# Exploring a minibinder interface with a DUF4296 protein

The target is a DUF4296 domain-containing protein from Bacteroidota.

Target sequence: MKKLNVLILVFWLWSCNEKLLEKPDNLIEKEKMVQILTDVAIVNAAKITNVSILRDNNIDPMAYVFERHGIDSLQFVESDRYYASLPAEYEEIYLKVEAVLEGRQKEFEDAKAKKDSLMRLEAERKQKAAKKLKDSLR

Starting binder sequence: SEEERREVLALLDAIEPMLEELRRYLKKHPDDPEAEEFYRALERAARELREGPDDGDPRVIRRALFLYIRAQAFLKFAKAEEAQEQ

Predicted complex (target, then binder):
């Protein structure tokens, strides 16, 4: 049971730090945090589903998004730690990201369905035009 | 749907190397509770994806993706911190 004392000490340190995390000087505002997380999720999903091009080029989705937003890993991690220490704010950020992603997924699916329908109509018109030409050359 | 099945498999393929990287980090830093929590959470997320429907649950997929993103940022920060201390 002597190891139990060490575990108790580590537990106390964690409990104290979670409630008393200082707000970083360069805290990413909640609205920008939502934008960054949304963008990283979209780029990761594109890399994950469009495998060969993104994997072959070794694109790092996080670095790409961070550069566009003018932030680095340290700023993001410190901001994430701060918001994670505030359960209500953490939940708000991720619920907003989920809502944006769900909306964009639906828009993407609707656009794809429209494109597929237009491509099918175009193929049908080309098939009809080809048949007309073939019949007229008889 | 086939697209959702591909997402599940691809996400699992992304998580597995990260679990290995966290494992290596924890070997060097055995008293890092944040890294241990990321490891346990990612392992749980991978299990949920494997044991769930073949298509995956969209909410499970998105939660796993967010956890993957956070763990990735943590590892980039942890590696930069190691370089500064040396």

All structures here are computed, and every effect comes from a prediction of the interface rather than a measurement.

## 1. Positions 10, 66, 73 and 76

What happens when the binder takes glycine in place of Ala10, tryptophan in place of Phe66, glutamine in place of Ala73 and aspartate in place of Lys76?

Prediction: The combination is deleterious compared with the starting design, our initial reference. The variant has no reliable binding pose. The original residues all touch the target: Ala10 meets Ile48, Phe66 meets Tyr94, Val97 and Leu101, Ala73 meets Met62 and Phe76, and Lys76 forms a salt bridge with Asp60. Aspartate could repel Asp60, but no single substitution can be blamed.

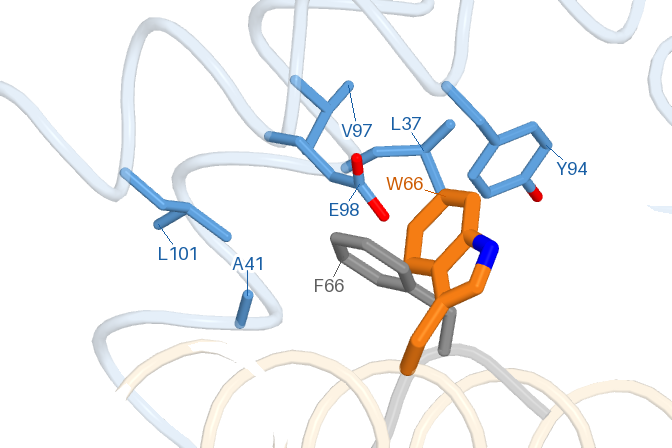
Tryptophan in place of binder Phe66, overlaid on the reference pose near target Tyr94, Val97 and Leu101, with the old side chain gray, the new one orange and target residues blue. Each close-up shows one of several predicted models, with close polar atoms joined by dashes; a bond that most other predictions lack is treated as absent in the text.

## 2. Position 74

How does the binder's third helix respond to tyrosine in place of Phe74?

Prediction: The substitution is beneficial, and this variant becomes the reference. Both rings only graze target Val77 and Arg81, and binder Glu7 loses its contact with target Thr49. The added hydroxyl may suit a partly exposed site, but the contacts do not explain the gain.

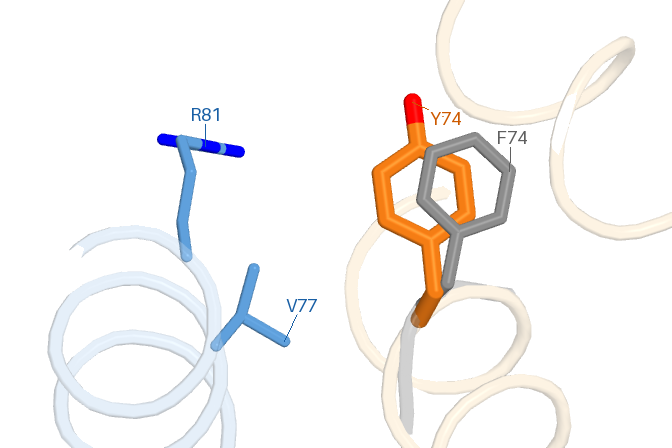
Tyrosine in place of binder Phe74, beside target Val77 and Arg81.

## 3. Position 62

What follows from tyrosine in place of Arg62, early in the same helix?

Prediction: The effect is strongly deleterious. Arginine lightly touches target Glu98, Leu101 and Glu102, while tyrosine packs against Glu98 and Leu101. Closer packing is evidently not enough. A positive charge near two glutamates may matter in this particular reference, though that is an inference.

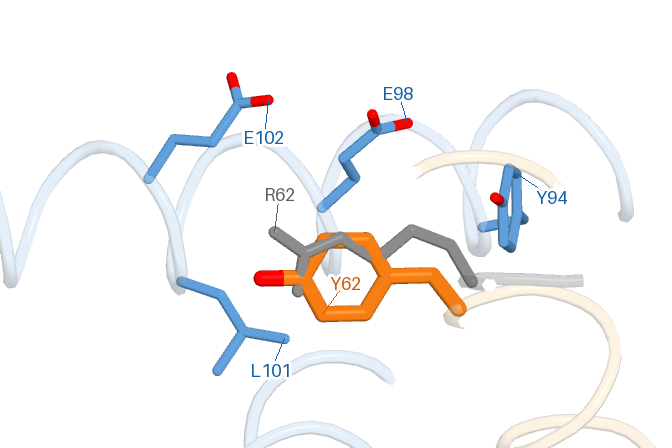
Tyrosine in place of binder Arg62, near target Glu98, Leu101 and Glu102.

## 4. Position 74

What does the binder make of glutamate in place of Tyr74?

Prediction: This substitution is strongly deleterious, leaving no dependable pose. Tyrosine brushes target Val77 and Arg81. Glutamate could in principle pair with that arginine, but it removes the ring and brings negative charge near target Asp80. Either could be the cost.

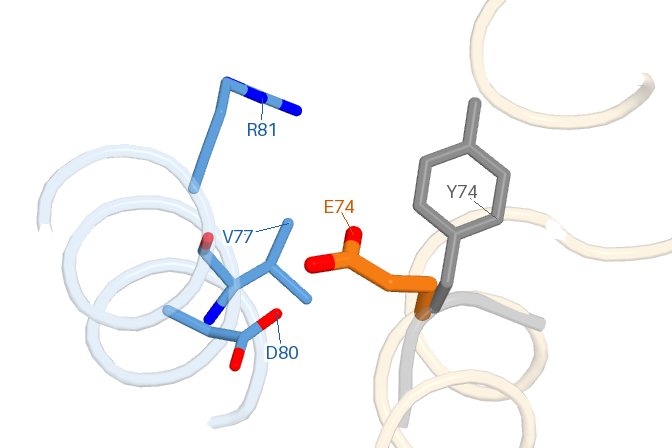
Glutamate in place of binder Tyr74, overlaid on the reference pose near target Val77, Asp80 and Arg81.

## 5. Positions 38, 59, 62 and 77

How does the binder fare with asparagine in place of Phe38, lysine in place of Arg59, isoleucine in place of Arg62 and methionine in place of Phe77?

Prediction: Together they are strongly deleterious, and the pose is uncertain. In the reference, Phe77 packs against target Leu74 and Val77, Phe38 skims target Asp80, Arg62 lies by target Glu98 and Glu102, and Arg59 has no consistent partner. Two rings and a charge disappear at once, so the cause remains open.

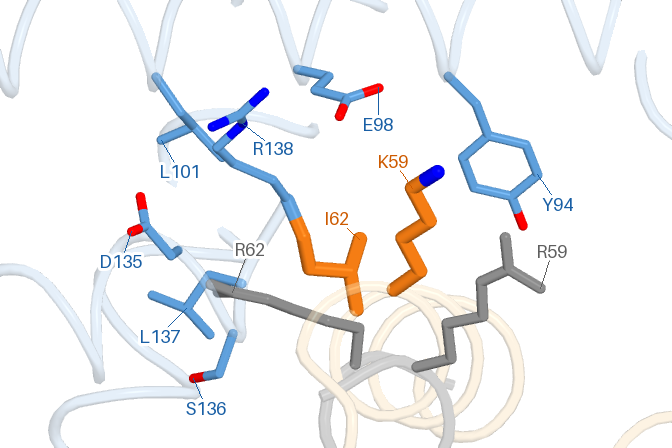
Isoleucine in place of binder Arg62 and lysine in place of Arg59, with target Tyr94, Glu98 and Leu101.

## 6. Positions 34, 59, 73 and 77

What results from aspartate in place of Glu34, glutamate in place of Arg59, methionine in place of Ala73 and alanine in place of Phe77?

Prediction: A strongly deleterious outcome, with no trustworthy pose. Shortening binder Glu34 might strain its salt bridge with target Arg81, and methionine might crowd target Met62 and Phe76. Alanine lacks the ring that covers target Leu74 and Val77, while the charge reversal falls on a residue without steady contacts. These effects cannot be separated.

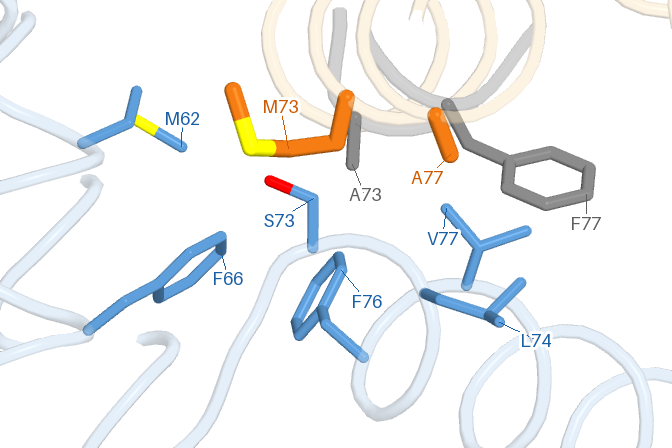
Methionine in place of binder Ala73 and alanine in place of Phe77, near target Met62, Leu74, Phe76 and Val77.

## 7. Position 69

What is the effect of leucine in place of Ile69, midway along the binder's third helix?

Prediction: The exchange is deleterious. Isoleucine rests on target Val40 and Ala41; leucine keeps Val40 but trades Ala41 for Met62. Binder Phe66 gains target Leu37, while binder Ala14 loses target Ile48. The two side chains are isomers, so this hydrophobic patch appears sensitive to where the chain branches.

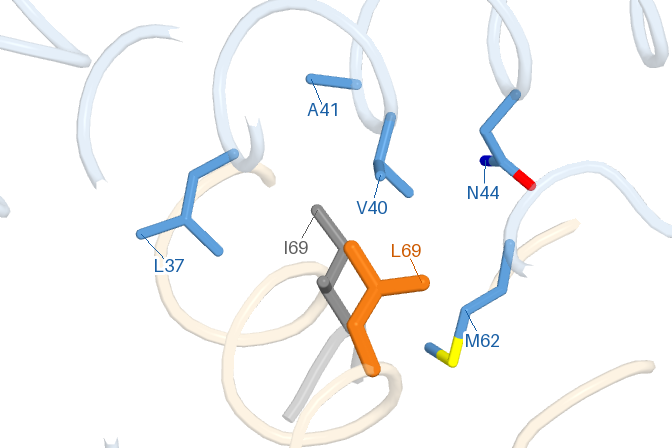
Leucine in place of binder Ile69, near target Val40, Ala41 and Met62.

## 8. Position 70

How does the binder behave with asparagine in place of Arg70?

Prediction: The change is strongly deleterious, and no convincing pose emerges. Arginine packs against target Asp80 and Tyr90, forming a salt bridge with the first and a hydrogen bond with the second. Asparagine is shorter and uncharged, and probably cannot reproduce that arrangement.

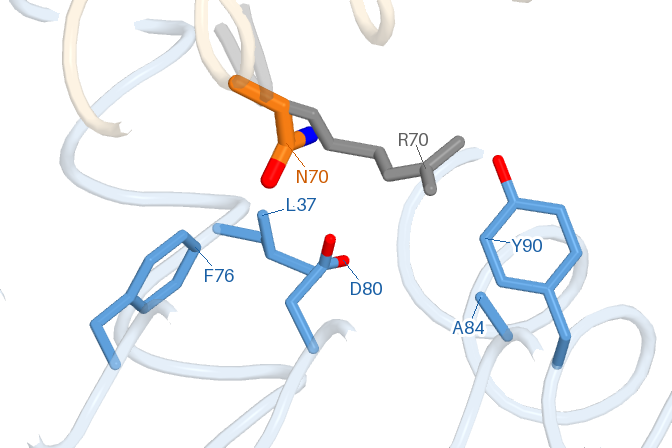
Asparagine in place of binder Arg70, overlaid on the reference pose near target Asp80 and Tyr90.

## 9. Positions 62, 63, 68 and 69

What if the third helix carries tyrosine in place of Arg62, alanine in place of Arg63, leucine in place of Tyr68 and valine in place of Ile69?

Prediction: The set is strongly deleterious, without a reliable pose. Tyrosine at 62 is already costly alone in this reference. The other substitutions alter light contacts, from Arg63 to target Tyr94 and from Tyr68 to target Asn44 and Ile48, and shrink the side chain over target Val40 and Ala41. Their shares are unknown.

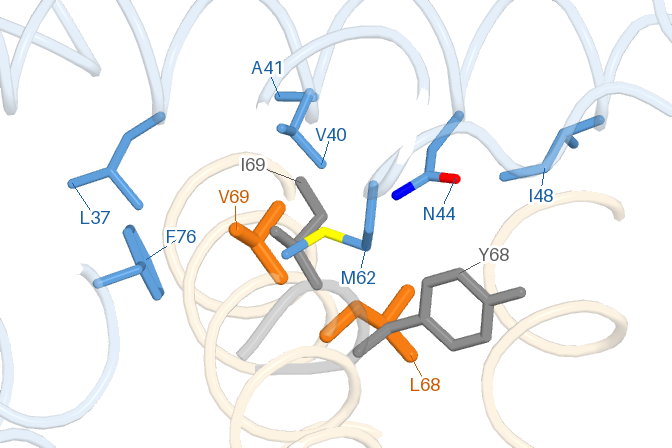
Valine in place of binder Ile69 and leucine in place of Tyr68, near target Val40, Ala41, Asn44 and Ile48.

## 10. Position 63

What does alanine in place of Arg63 do on its own?

Prediction: It is deleterious. The binder's arginine only glances off target Tyr94, and alanine keeps no regular contact. So small a loss explains little, although the positive charge might help near target Glu91 and Glu98.

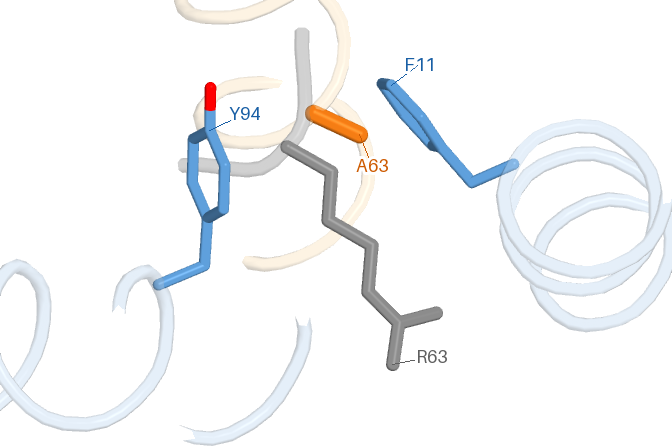
Alanine in place of binder Arg63, near target Tyr94.

## 11. Position 73

What comes of glycine in place of Ala73, within the binder's third helix?

Prediction: Glycine is beneficial here, and the variant becomes the reference. Alanine packs against target Met62 and Phe76, whereas glycine lightly touches these and Val77. Binder Tyr74 now packs on target Val77, and binder Phe66 gains target Leu37 and Tyr90 while losing Val97. Glycine usually destabilizes helices, but removing the methyl group may let this one settle more snugly.

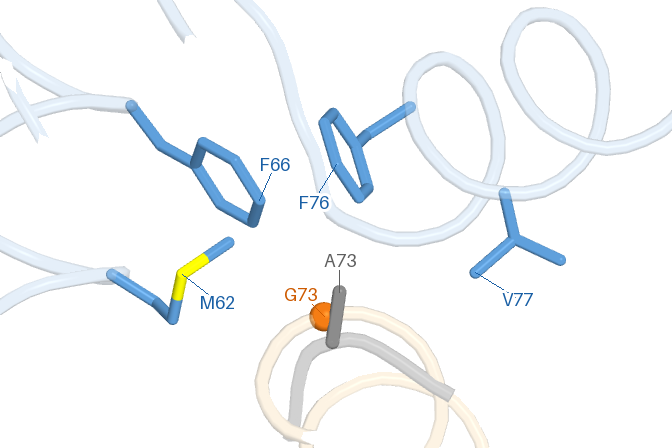
Glycine in place of binder Ala73, facing target Met62, Phe76 and Val77.

## 12. Position 76

How does methionine in place of Lys76 affect the binder?

Prediction: It proves strongly deleterious. Lysine forms a salt bridge with target Asp60, in a loop, and lies against target Met62, Ala63 and Phe66. Methionine keeps only Met62, the pose shifts, and binder Arg62 loses its salt bridge with target Glu102. Since methionine is similarly long, the charged tip seems important.

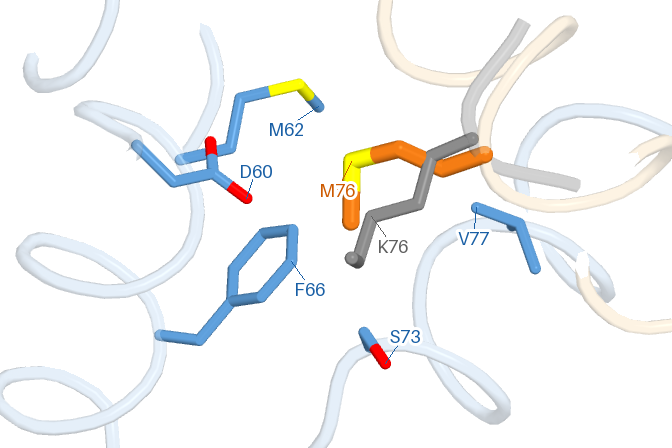
Methionine in place of binder Lys76, with the old binder overlaid on the new pose, near target Asp60, Met62 and Phe66.

## 13. Positions 38, 66, 68 and 76

Where does the binder stand with isoleucine in place of Phe38, histidine in place of both Phe66 and Tyr68, and alanine in place of Lys76?

Prediction: The combined effect is strongly deleterious. Alanine loses the salt bridge to target Asp60, and His66 keeps target Tyr94 but drops Leu37 and Tyr90. Ile38 no longer brushes target Asp80, while His68 still grazes Asn44. Binder Arg62 also parts from target Glu102, and Arg70 packs less against Asp80. The missing lysine is a plausible contributor, given the methionine result, but is not isolated.

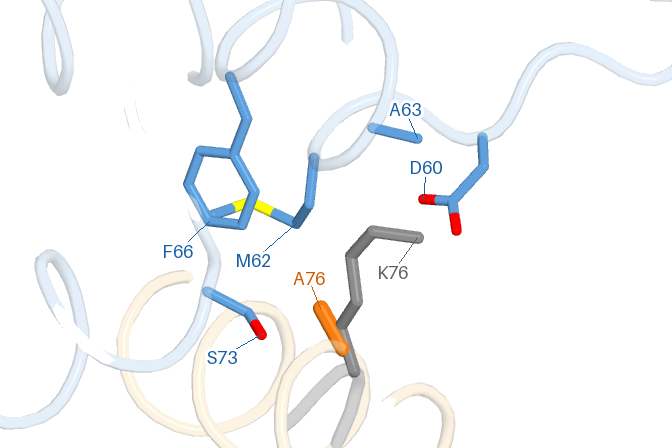
Alanine in place of binder Lys76, near target Asp60, Met62, Ala63 and Phe66.

## 14. Positions 62, 66, 76 and 77

What is expected from lysine in place of Arg62, leucine in place of Phe66, arginine in place of Lys76 and glutamate in place of Phe77?

Prediction: The variant is deleterious. Lys62 packs on target Leu101 and Glu102 but lacks arginine's salt bridges to Glu98 and Glu102. Leu66 keeps Tyr94, exchanging Leu37 and Tyr90 for Val97. Arg76 still pairs with Asp60 but loses lysine's packing, and Glu77 hydrogen bonds to Ser73 and the Leu74 backbone while giving up Val77. Gains elsewhere, including a salt bridge from binder Arg59 to target Glu98, apparently fail to compensate.

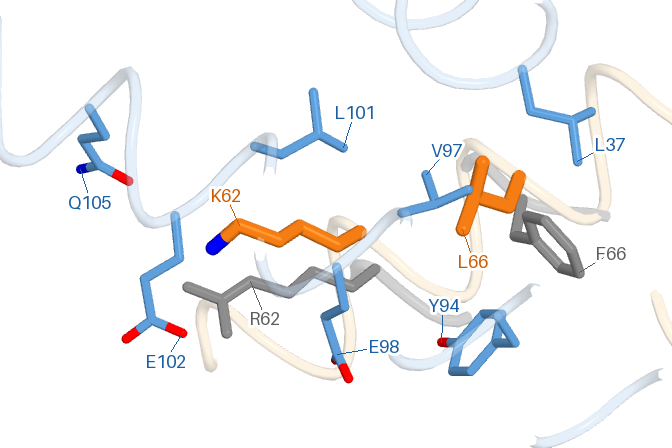
Lysine in place of binder Arg62 and leucine in place of Phe66, near target Tyr94, Glu98, Leu101 and Glu102.

## 15. Positions 14, 66, 77 and 80

How does the binder do with methionine in place of Ala14, valine in place of Phe66, tyrosine in place of Phe77 and glutamate in place of Ala80?

Prediction: The group is beneficial, and all four pass into the reference. Met14, in the first helix, adds target Asn44 to alanine's contact with Ile48. Tyr77 preserves the ring's packing on target Ser73, Leu74 and Val77, and Glu80 hydrogen bonds to Ser73 where alanine had no steady contact. Val66 retains only target Tyr94. Binder Arg59 gains a backbone hydrogen bond with that tyrosine, while Arg62 stops packing on Glu102. Broader coverage may help, but the credit belongs to the group.

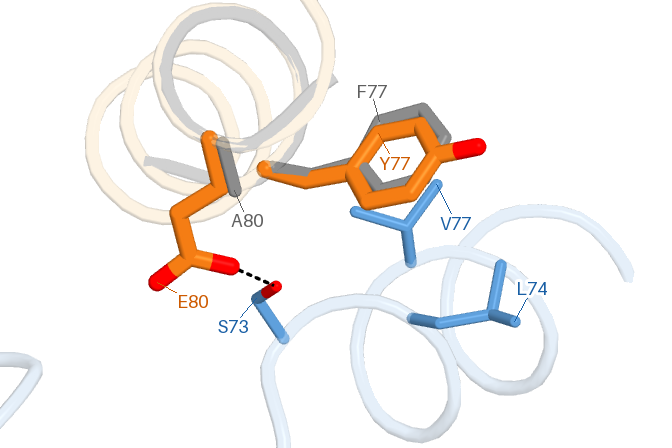
Tyrosine in place of binder Phe77 and glutamate in place of Ala80, beside target Ser73, Leu74 and Val77.

## 16. Position 70

What happens with histidine in place of the binder's Arg70?

Prediction: Histidine is strongly deleterious. It packs on target Leu37, Asp80 and Tyr90 and hydrogen bonds to the latter two, but the salt bridge with Asp80 is gone. Binder Arg63 also loses a salt bridge with target Glu91, and Arg59 its bond with Tyr94. As with asparagine, a shorter, largely uncharged side chain seems a poor match for Asp80.

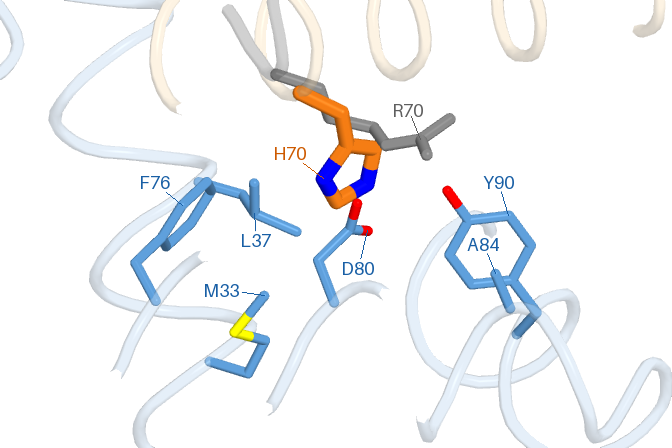
Histidine in place of binder Arg70, near target Leu37, Asp80 and Tyr90.

## 17. Position 62

What does tyrosine in place of Arg62 do in the current reference?

Prediction: This time it is neutral, and the reference keeps arginine. Arginine now packs on target Tyr94 and Glu98 and hydrogen bonds to Gln105; tyrosine packs on Glu98, Leu101 and Glu102. Binder Arg59 loses its bond with Tyr94, but Glu34 gains packing on target Arg81, and Glu3 leaves the like-charged target Glu109. These shifts may balance. A substitution's cost can depend on the rest of the binder.

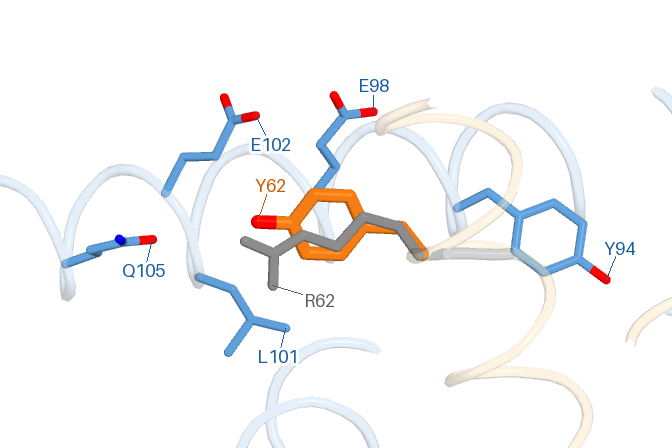
Tyrosine in place of binder Arg62, near target Tyr94, Glu98, Leu101, Glu102 and Gln105.

## 18. Positions 21, 22, 55 and 77

What follows when the binder has alanine in place of Glu21, tyrosine in place of Leu22, serine in place of Asp55 and proline in place of Tyr77?

Prediction: The result is strongly deleterious, with no credible pose. Only Tyr77 has steady target contacts, with Ser73, Leu74 and Val77. Proline removes its aromatic ring and tends to break helices, making it a likely culprit, though the substitutions in the first helix and the loop could also disturb the fold.

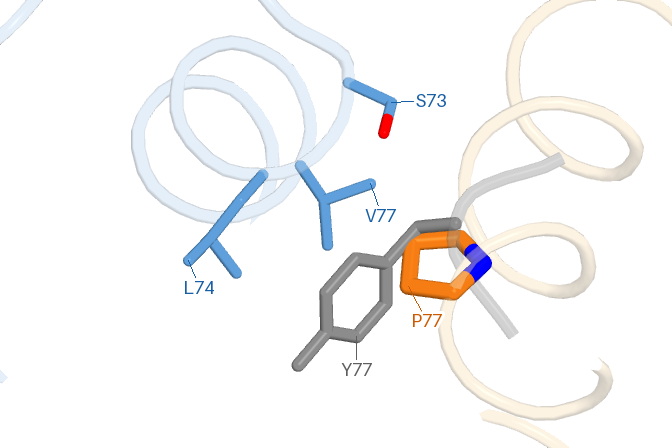
Proline in place of binder Tyr77, near target Ser73, Leu74 and Val77.

## 19. Positions 14, 62, 72 and 77

How does the binder respond to leucine in place of both Met14 and Arg62, tryptophan in place of Gln72 and glutamine in place of Tyr77?

Prediction: These substitutions are strongly deleterious together, and the pose cannot be trusted. In the reference, Gln72 hydrogen bonds to target Asn44 and packs on Met62, where tryptophan may be too bulky. Leucine cannot make Arg62's hydrogen bond to target Gln105, and the packing of Met14 on Ile48 and Tyr77 on Leu74 and Val77 is also at stake. No individual cause is established.

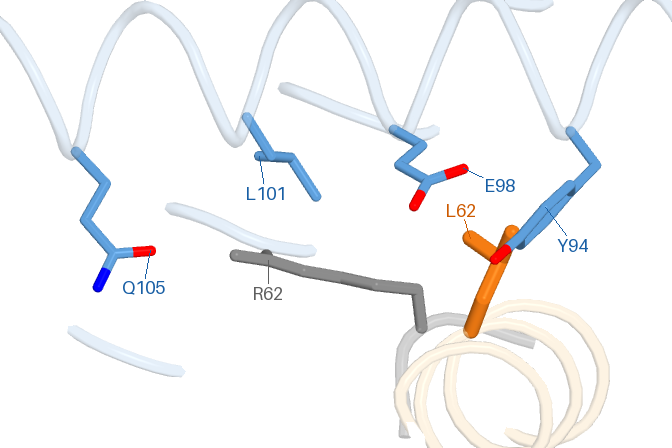
Leucine in place of binder Arg62, overlaid on the reference pose near target Tyr94, Glu98 and Gln105.

## The resulting design

The best design is variant 15, which carries Met14, Val66, Gly73, Tyr74, Tyr77 and Glu80. It is predicted to be far better than the start, with a confidently modelled interface.

Final binder sequence: SEEERREVLALLDMIEPMLEELRRYLKKHPDDPEAEEFYRALERAARELREGPDDGDPRVIRRALVLYIRAQGYLKYAKEEEAQEQ

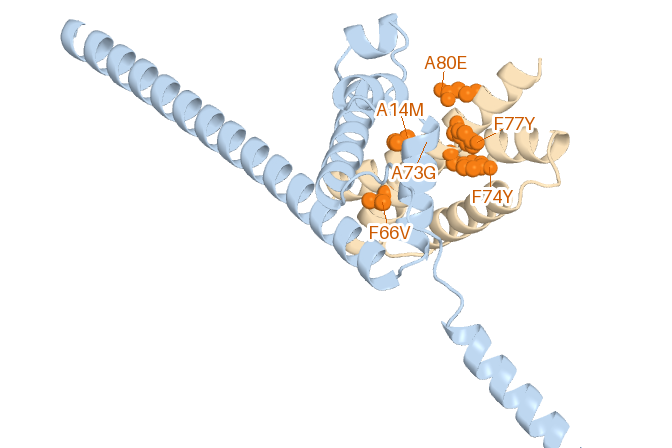
The final complex, with the target pale blue, the binder pale orange and side chains that differ from the start as orange spheres.

## What this target wants from a binder

The predictions favor a binder whose third helix combines charge pairing with well-fitted packing. Arg70 pairs with target Asp80 and Lys76 with target Asp60, and uncharged replacements at either position are strongly deleterious. Arg63, which reaches target Glu91 and Tyr94, is also worth keeping, while Arg62's value depends on context.

For packing, the models prefer isoleucine to leucine at 69, over target Leu37, Val40 and Ala41, glycine to alanine at 73, facing target Met62 and Phe76, and tyrosine at 74, beside target Val77. An aromatic ring at 77 appears to suit target Leu74 and Val77, though it is only ever changed alongside other residues. Met14, Val66, Tyr77 and Glu80 are supported as a set.

The predictions argue against glutamate at 74 and, less directly, against larger residues at 73 or proline within the binding helix. They also warn against trading a salt bridge at 70 or 76 for packing or hydrogen bonds alone.